# Side-chain replacements in a nanobody designed against a Leucobacter SseB domain protein

The target was the SseB protein N-terminal domain-containing protein from Leucobacter.

Target sequence (possibly a single domain): MLNDPLHDTSGLRGARARAGRAAAANARGRDPQRIVPPLLYLPVRLLPDGSRIAERLRTTDERVALLAFTALDRLVGSCGPSQAWAVVEVVALDALQAEQPFDLVAFDPDIPIELLGGGRLS

Starting nanobody (numbered sequentially along the chain): DVQLVESGGGLVNPGGSLRLSCAASGRTFSNTIFGWFRQAPGKEREFVVAIFRDRPIFDAVSLEGRFTISRDNAKNTVYLQINSLRPEDTAVYYCASKERSLLIFSVGESDYDYWGQGTLVTVSS

All structures and binding effects described here came from calculation, not experiment.

## CDR2 and CDR3 along the target's strands

The first variant changed isoleucine 57 to leucine in the nanobody's CDR2, where the isoleucine rested against target Trp85. It came out behind the starting design, the initial baseline, in the prediction. No reliable binding arrangement was found for it. The two side chains are equally large and nonpolar, so the site may have depended on isoleucine's branching close to the backbone.

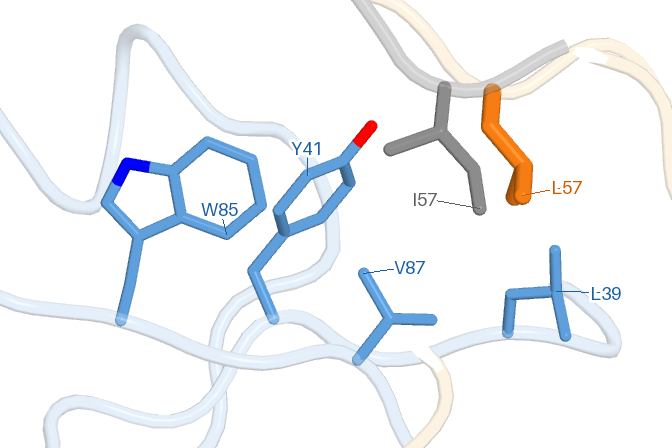
Isoleucine 57 to leucine near target Leu39, Tyr41, Trp85 and Val87, with the old side chain in gray, the new one in orange and target residues in blue. Each close-up shows one of several predicted models, with close polar atoms joined by dashes; the text follows the consensus of the predictions, so the two can differ.

In CDR3, Ile104 lay against target Val87 and shared a backbone-to-backbone hydrogen bond with it. Changing isoleucine 104 to lysine was predicted to be harmful, and the nanobody could not be placed with confidence. A charged amine was probably a poor match for this nonpolar patch of strand.

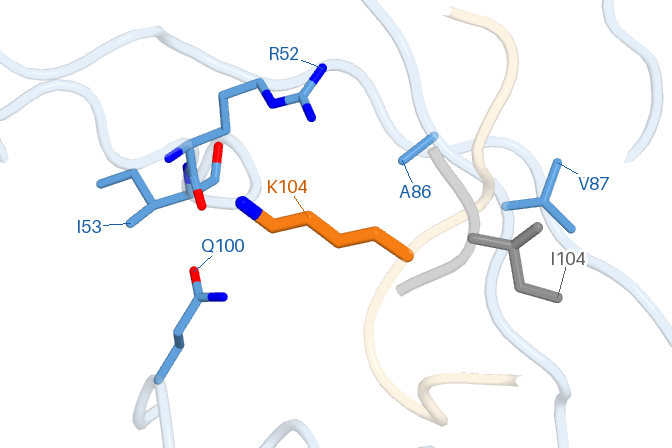
Isoleucine 104 to lysine, overlaid on the baseline pose, with target Arg52, Ile53, Ala86, Val87 and Gln100.

The same contact with target Val87 was altered by changing isoleucine 104 to leucine. This variant was expected to be a stronger binder and became the baseline. The pose shifted, bringing Leu104 against target Ile53, Val88 and Leu96, while the backbone bond to Val87 passed to nanobody Phe105. Nanobody Leu103 gained contact with target Ala95 and nanobody Ser106 with target Arg52, whereas nanobody Leu102 left the helix bearing Ala95, Leu96 and Glu99. Leucine's more distant branch may have reached better into the nonpolar surface between strand and helix.

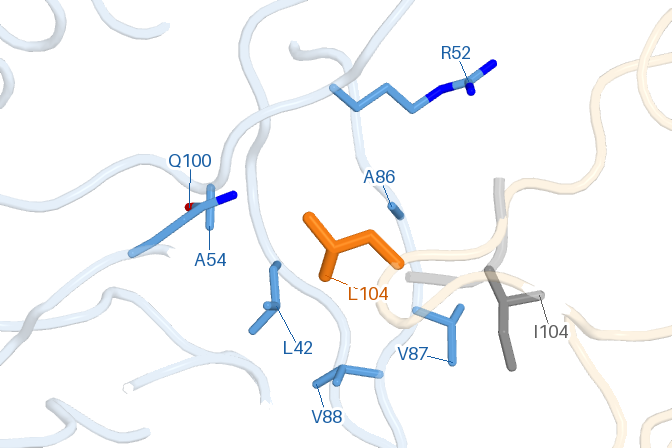
Isoleucine 104 to leucine among target Leu42, Arg52, Ala54, Ala86, Val87, Val88 and Gln100.

Next came serine 106 to alanine, at a CDR3 residue that now touched target Arg52 and formed a hydrogen bond with it. The replacement was predicted to be severely damaging. No dependable complex emerged, possibly because this particular baseline relied on the polar contact made by the serine.

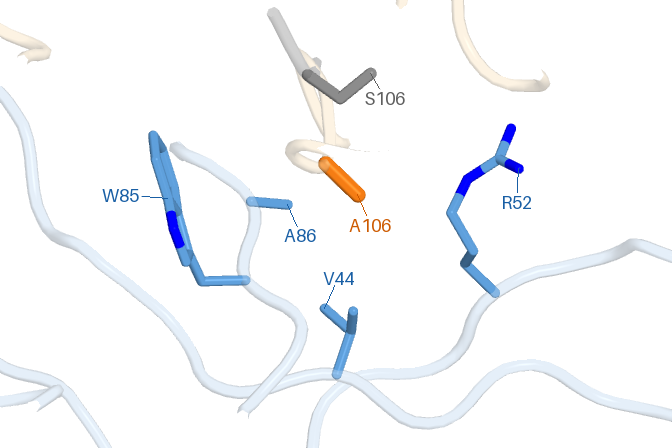
Serine 106 to alanine near target Val44, Arg52, Trp85 and Ala86.

## CDR2 near target Leu39 and Glu89

Arginine 55 to asparagine altered a CDR2 side chain that lay across target Pro38 and Leu39. The variant was inferior to the baseline by the score. Asn55 still met Leu39 but no longer reached Pro38, suggesting that arginine's long, flexible chain covered this surface more fully.

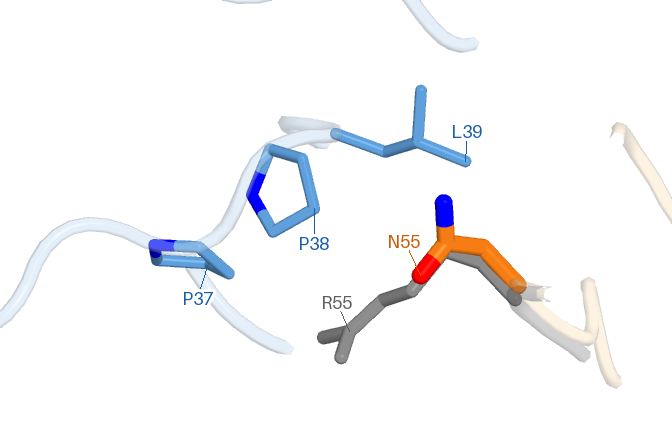
Arginine 55 to asparagine beside target Pro37, Pro38 and Leu39.

Nanobody Arg53, also in CDR2, formed a salt bridge with target Glu89. With the change of arginine 53 to threonine, the design fell far behind in the prediction, and its position on the target became uncertain. A short, neutral side chain cannot supply that charge pairing, which probably contributed to the loss.

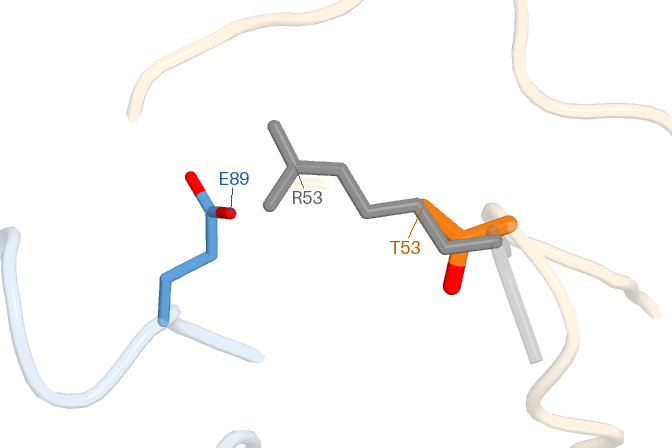
Arginine 53 to threonine opposite target Glu89.

The neighboring replacement, phenylalanine 52 to asparagine, concerned a nanobody ring that sat against target Leu39 and Glu89. A much weaker binder was expected. The calculation gave no trustworthy pose, plausibly because a small polar amide could not stand in for the ring's broad nonpolar face.

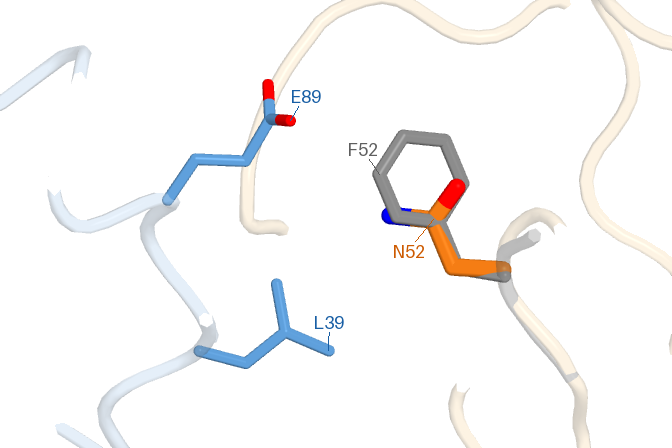
Phenylalanine 52 to asparagine, superimposed on the baseline pose, with target Leu39 and Glu89.

## Both loops around target Arg52 and Val87

Serine 106 to tyrosine returned to the CDR3 residue hydrogen-bonded to target Arg52. This variant was far inferior by the score and lacked a well-defined binding mode. Tyrosine retains a hydroxyl but holds it at the end of a bulky ring, so it may have crowded the site without reproducing serine's contact.

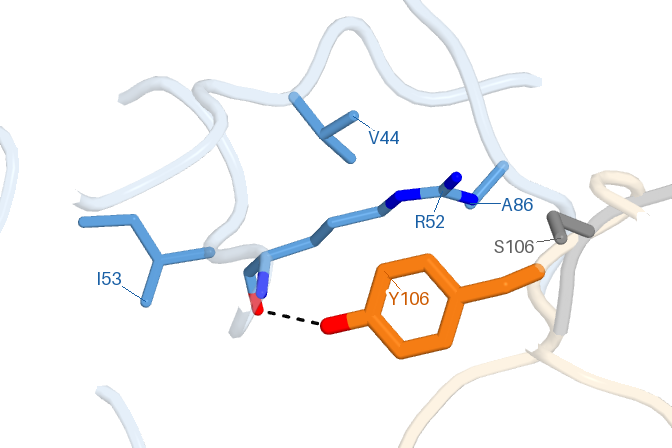
Serine 106 to tyrosine near target Val44, Arg52, Ile53 and Ala86.

One variant combined arginine 53 to tyrosine with phenylalanine 105 to tyrosine. In the baseline, nanobody Arg53 paired with target Glu89, and nanobody Phe105 met target Val87 through both close contact and a backbone hydrogen bond. Together the replacements were predicted to be highly damaging, leaving no credible pose. The loss of charge at position 53 echoed the threonine variant, but the added hydroxyl at 105 could also have mattered.

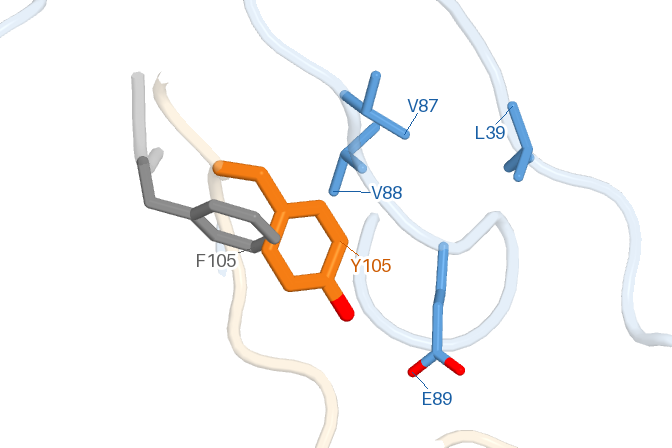
Phenylalanine 105 to tyrosine with target Leu39, Val87, Val88 and Glu89.

Aspartate 59 to glutamate was paired with leucine 104 to proline. The CDR2 aspartate only grazed target Leu72, while the CDR3 leucine was set against target Ile53, Val88 and Leu96. The pair came out far behind in the prediction, and the complex was poorly determined. Proline lacks a backbone NH and might have distorted the segment running along the target's strand, although neither replacement was examined alone.

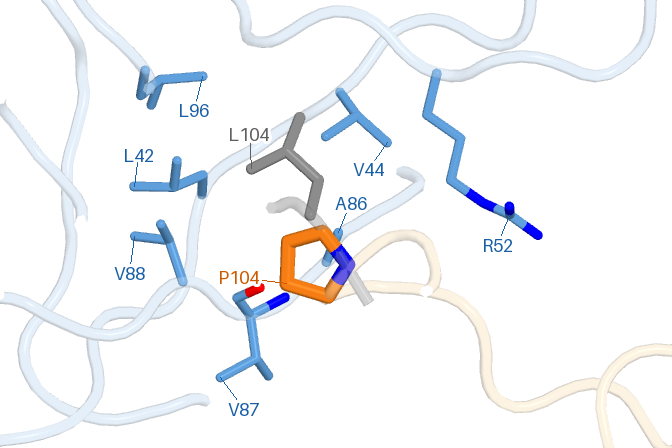
Leucine 104 to proline, laid over the baseline pose, with target Leu42, Val44, Arg52, Ala86, Val87, Val88 and Leu96.

Isoleucine 57 to glycine removed a CDR2 side chain that by now contacted both Trp85 and Val87 of the target. The predicted effect was very harmful, and no stable placement was identified. Glycine presumably left that surface uncovered and loosened the loop. Taken with the leucine variant, this suggested that both bulk and shape mattered at position 57.

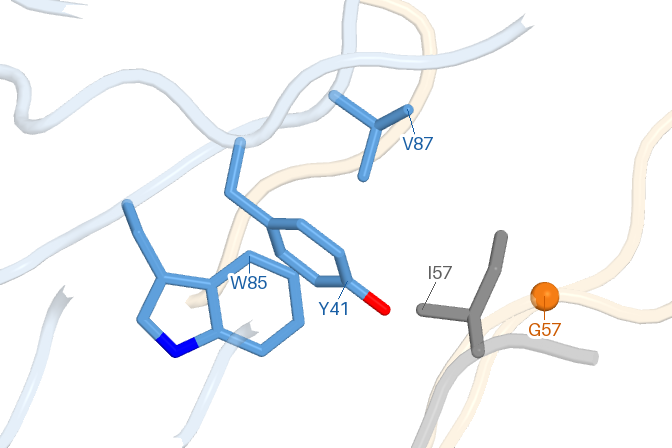
Isoleucine 57 to glycine near target Tyr41, Trp85 and Val87.

Another variant carried arginine 55 to phenylalanine and aspartate 111 to glutamate. The CDR2 arginine had covered target Pro38 and Leu39, and the CDR3 aspartate had formed a salt bridge with target Arg52. The design was expected to bind much more weakly, and its orientation was unresolved. A rigid ring at 55 or a longer acid at 111 could each have fitted poorly, and their effects could not be separated.

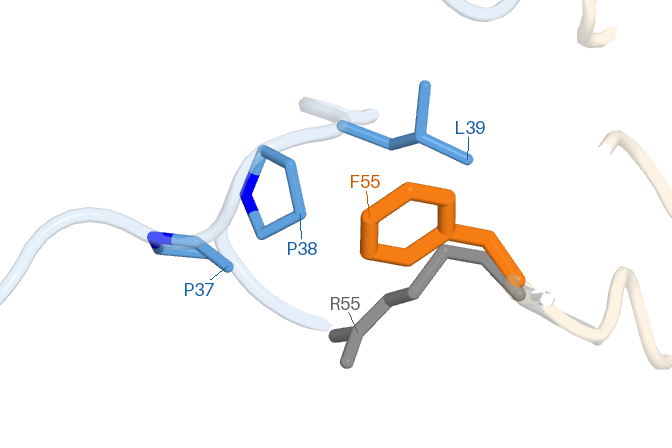
Arginine 55 to phenylalanine, overlaid on the baseline pose, beside target Pro37, Pro38 and Leu39.

Leucine 104 to tyrosine revisited the CDR3 contact with target Ile53, Val88 and Leu96. By the score, it was markedly inferior, and no convincing complex was obtained. A large ring with a polar tip probably overfilled a site that had accommodated medium-sized, branched aliphatic residues.

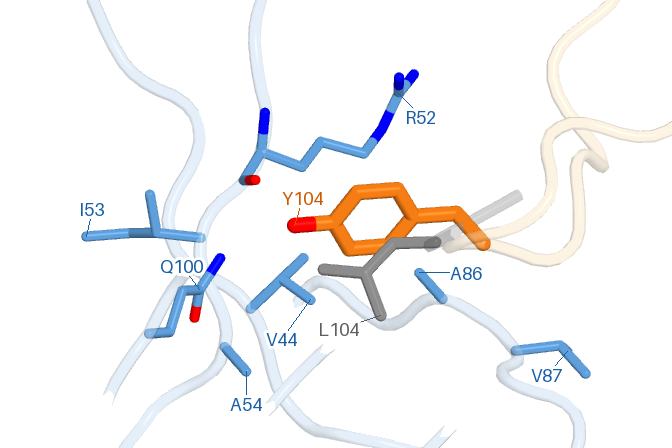
Leucine 104 to tyrosine, superimposed on the baseline pose, with target Val44, Arg52, Ile53, Ala54, Ala86, Val87 and Gln100.

## Loop residues near target Tyr41 and the Ala92 to Glu99 helix

Proline 56 to alanine changed a CDR2 residue that made only marginal contact with target Tyr41. The variant came out behind in the prediction and could not be positioned reliably. So faint a contact did not explain the result, but the proline may have held the loop in shape for its neighbors.

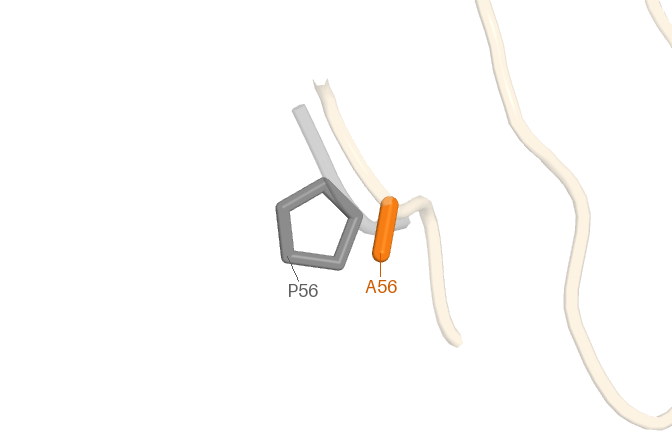
Proline 56 to alanine, with no target residue near enough to be drawn.

In CDR3, Leu103 leaned on Ala95 and Glu99 of the target's helix. Replacement of leucine 103 to phenylalanine was predicted to be strongly damaging. The binding geometry became uncertain, perhaps because the wider, stiffer ring could not settle against the helix as leucine had.

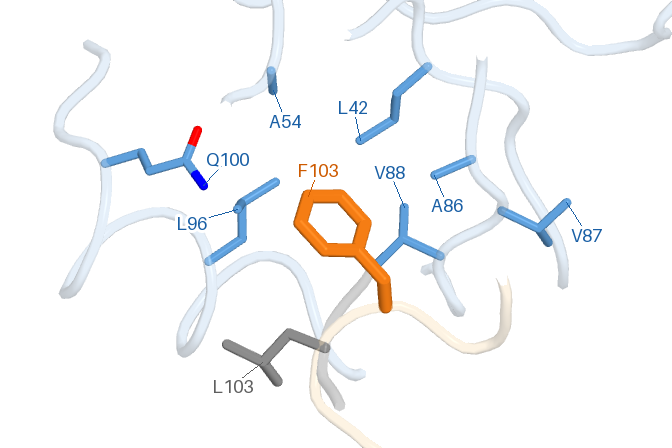
Leucine 103 to phenylalanine among target Leu42, Ala54, Ala86, Val87, Val88, Leu96 and Gln100.

Arginine 100 to lysine altered a CDR3 residue that lay against target Glu89 and formed a salt bridge with it. This was predicted to be advantageous, and the variant became the baseline, retaining Leu104. Lys100 kept both the contact and the salt bridge, so the contacts did not account for the gain. The slimmer charged group may simply have fitted more easily.

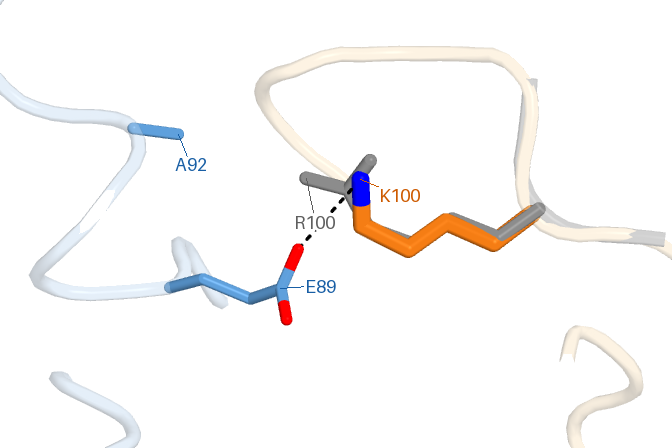
Arginine 100 to lysine near target Glu89 and Ala92.

Phenylalanine 58 to proline in CDR2 was combined with serine 106 to alanine in CDR3. In this baseline, Phe58 made a backbone hydrogen bond to target Tyr41, and Ser106 touched target Arg52 without its earlier hydrogen bond. The variant came out far ahead in the prediction, and both replacements were kept.

The pose shifted again. Pro58 nestled against target Tyr41 and Leu72, nanobody Asp59 took over the backbone bond to Tyr41, and Ala106 had no persistent target contact. Nanobody Leu102 regained target Ala95 and Leu96, while contacts were lost between nanobody Ile57 and target Tyr41, Leu103 and target Ala95, and Leu104 and target Val88. Proline may have fixed CDR2 in a favorable shape, but neither replacement could be credited alone. Alanine 106 had been severely damaging in the earlier prediction, so its effect appeared to depend on the surrounding sequence and pose.

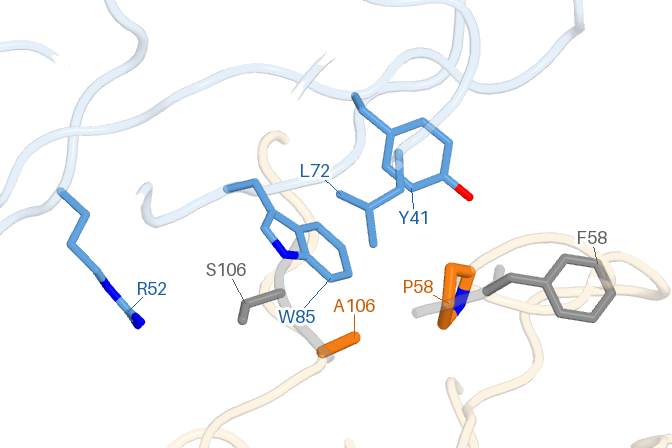
Phenylalanine 58 to proline and serine 106 to alanine, with target Tyr41, Arg52, Leu72 and Trp85.

## The resulting interface

That variant was the best design overall, carrying Pro58, Lys100, Leu104 and Ala106. It was far superior to the starting nanobody by the score, and its interface was predicted with confidence.

Final nanobody: DVQLVESGGGLVNPGGSLRLSCAASGRTFSNTIFGWFRQAPGKEREFVVAIFRDRPIPDAVSLEGRFTISRDNAKNTVYLQINSLRPEDTAVYYCASKEKSLLLFAVGESDYDYWGQGTLVTVSS

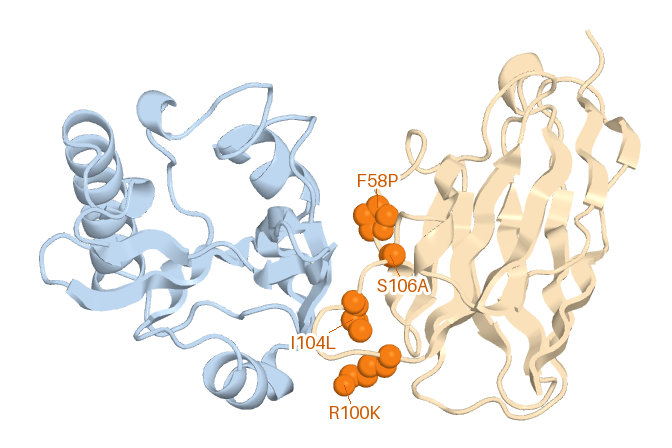
The whole final complex, with the target in pale blue, the nanobody in pale orange and side chains that differ from the start as orange spheres.

The predictions favored a binder that covered the target's nonpolar strands and adjacent helix with closely fitting side chains. In CDR3, Leu102 met target Ala95, Leu96 and Glu99, and Leu103 met Leu96. Leu104 lay against target Val87, with the backbone hydrogen bond back at this position. Phe105 covered target Val44, Arg52 and Ala86, and Val107 touched target Trp85.

In CDR2, the favored residues were an aromatic Phe52 against target Glu89, a long Arg55 over target Pro38 and Leu39, and a beta-branched Ile57 against target Leu39, Trp85 and Val87. Pro56 was preferred to alanine, and Pro58 with Asp59 engaged target Tyr41. Complementary charges completed the interface, with Lys100 opposite target Glu89 and Asp111 opposite target Arg52. Arg53 was also worth retaining, although its salt bridge was not among the final contacts.

The predictions disfavored large rings at nanobody positions 103, 104 and 106, lysine at 104, smaller side chains at 52, 53, 55 and 57, and even leucine at 57. Alanine at 106 was favored only in the design that also carried Pro58 and Lys100.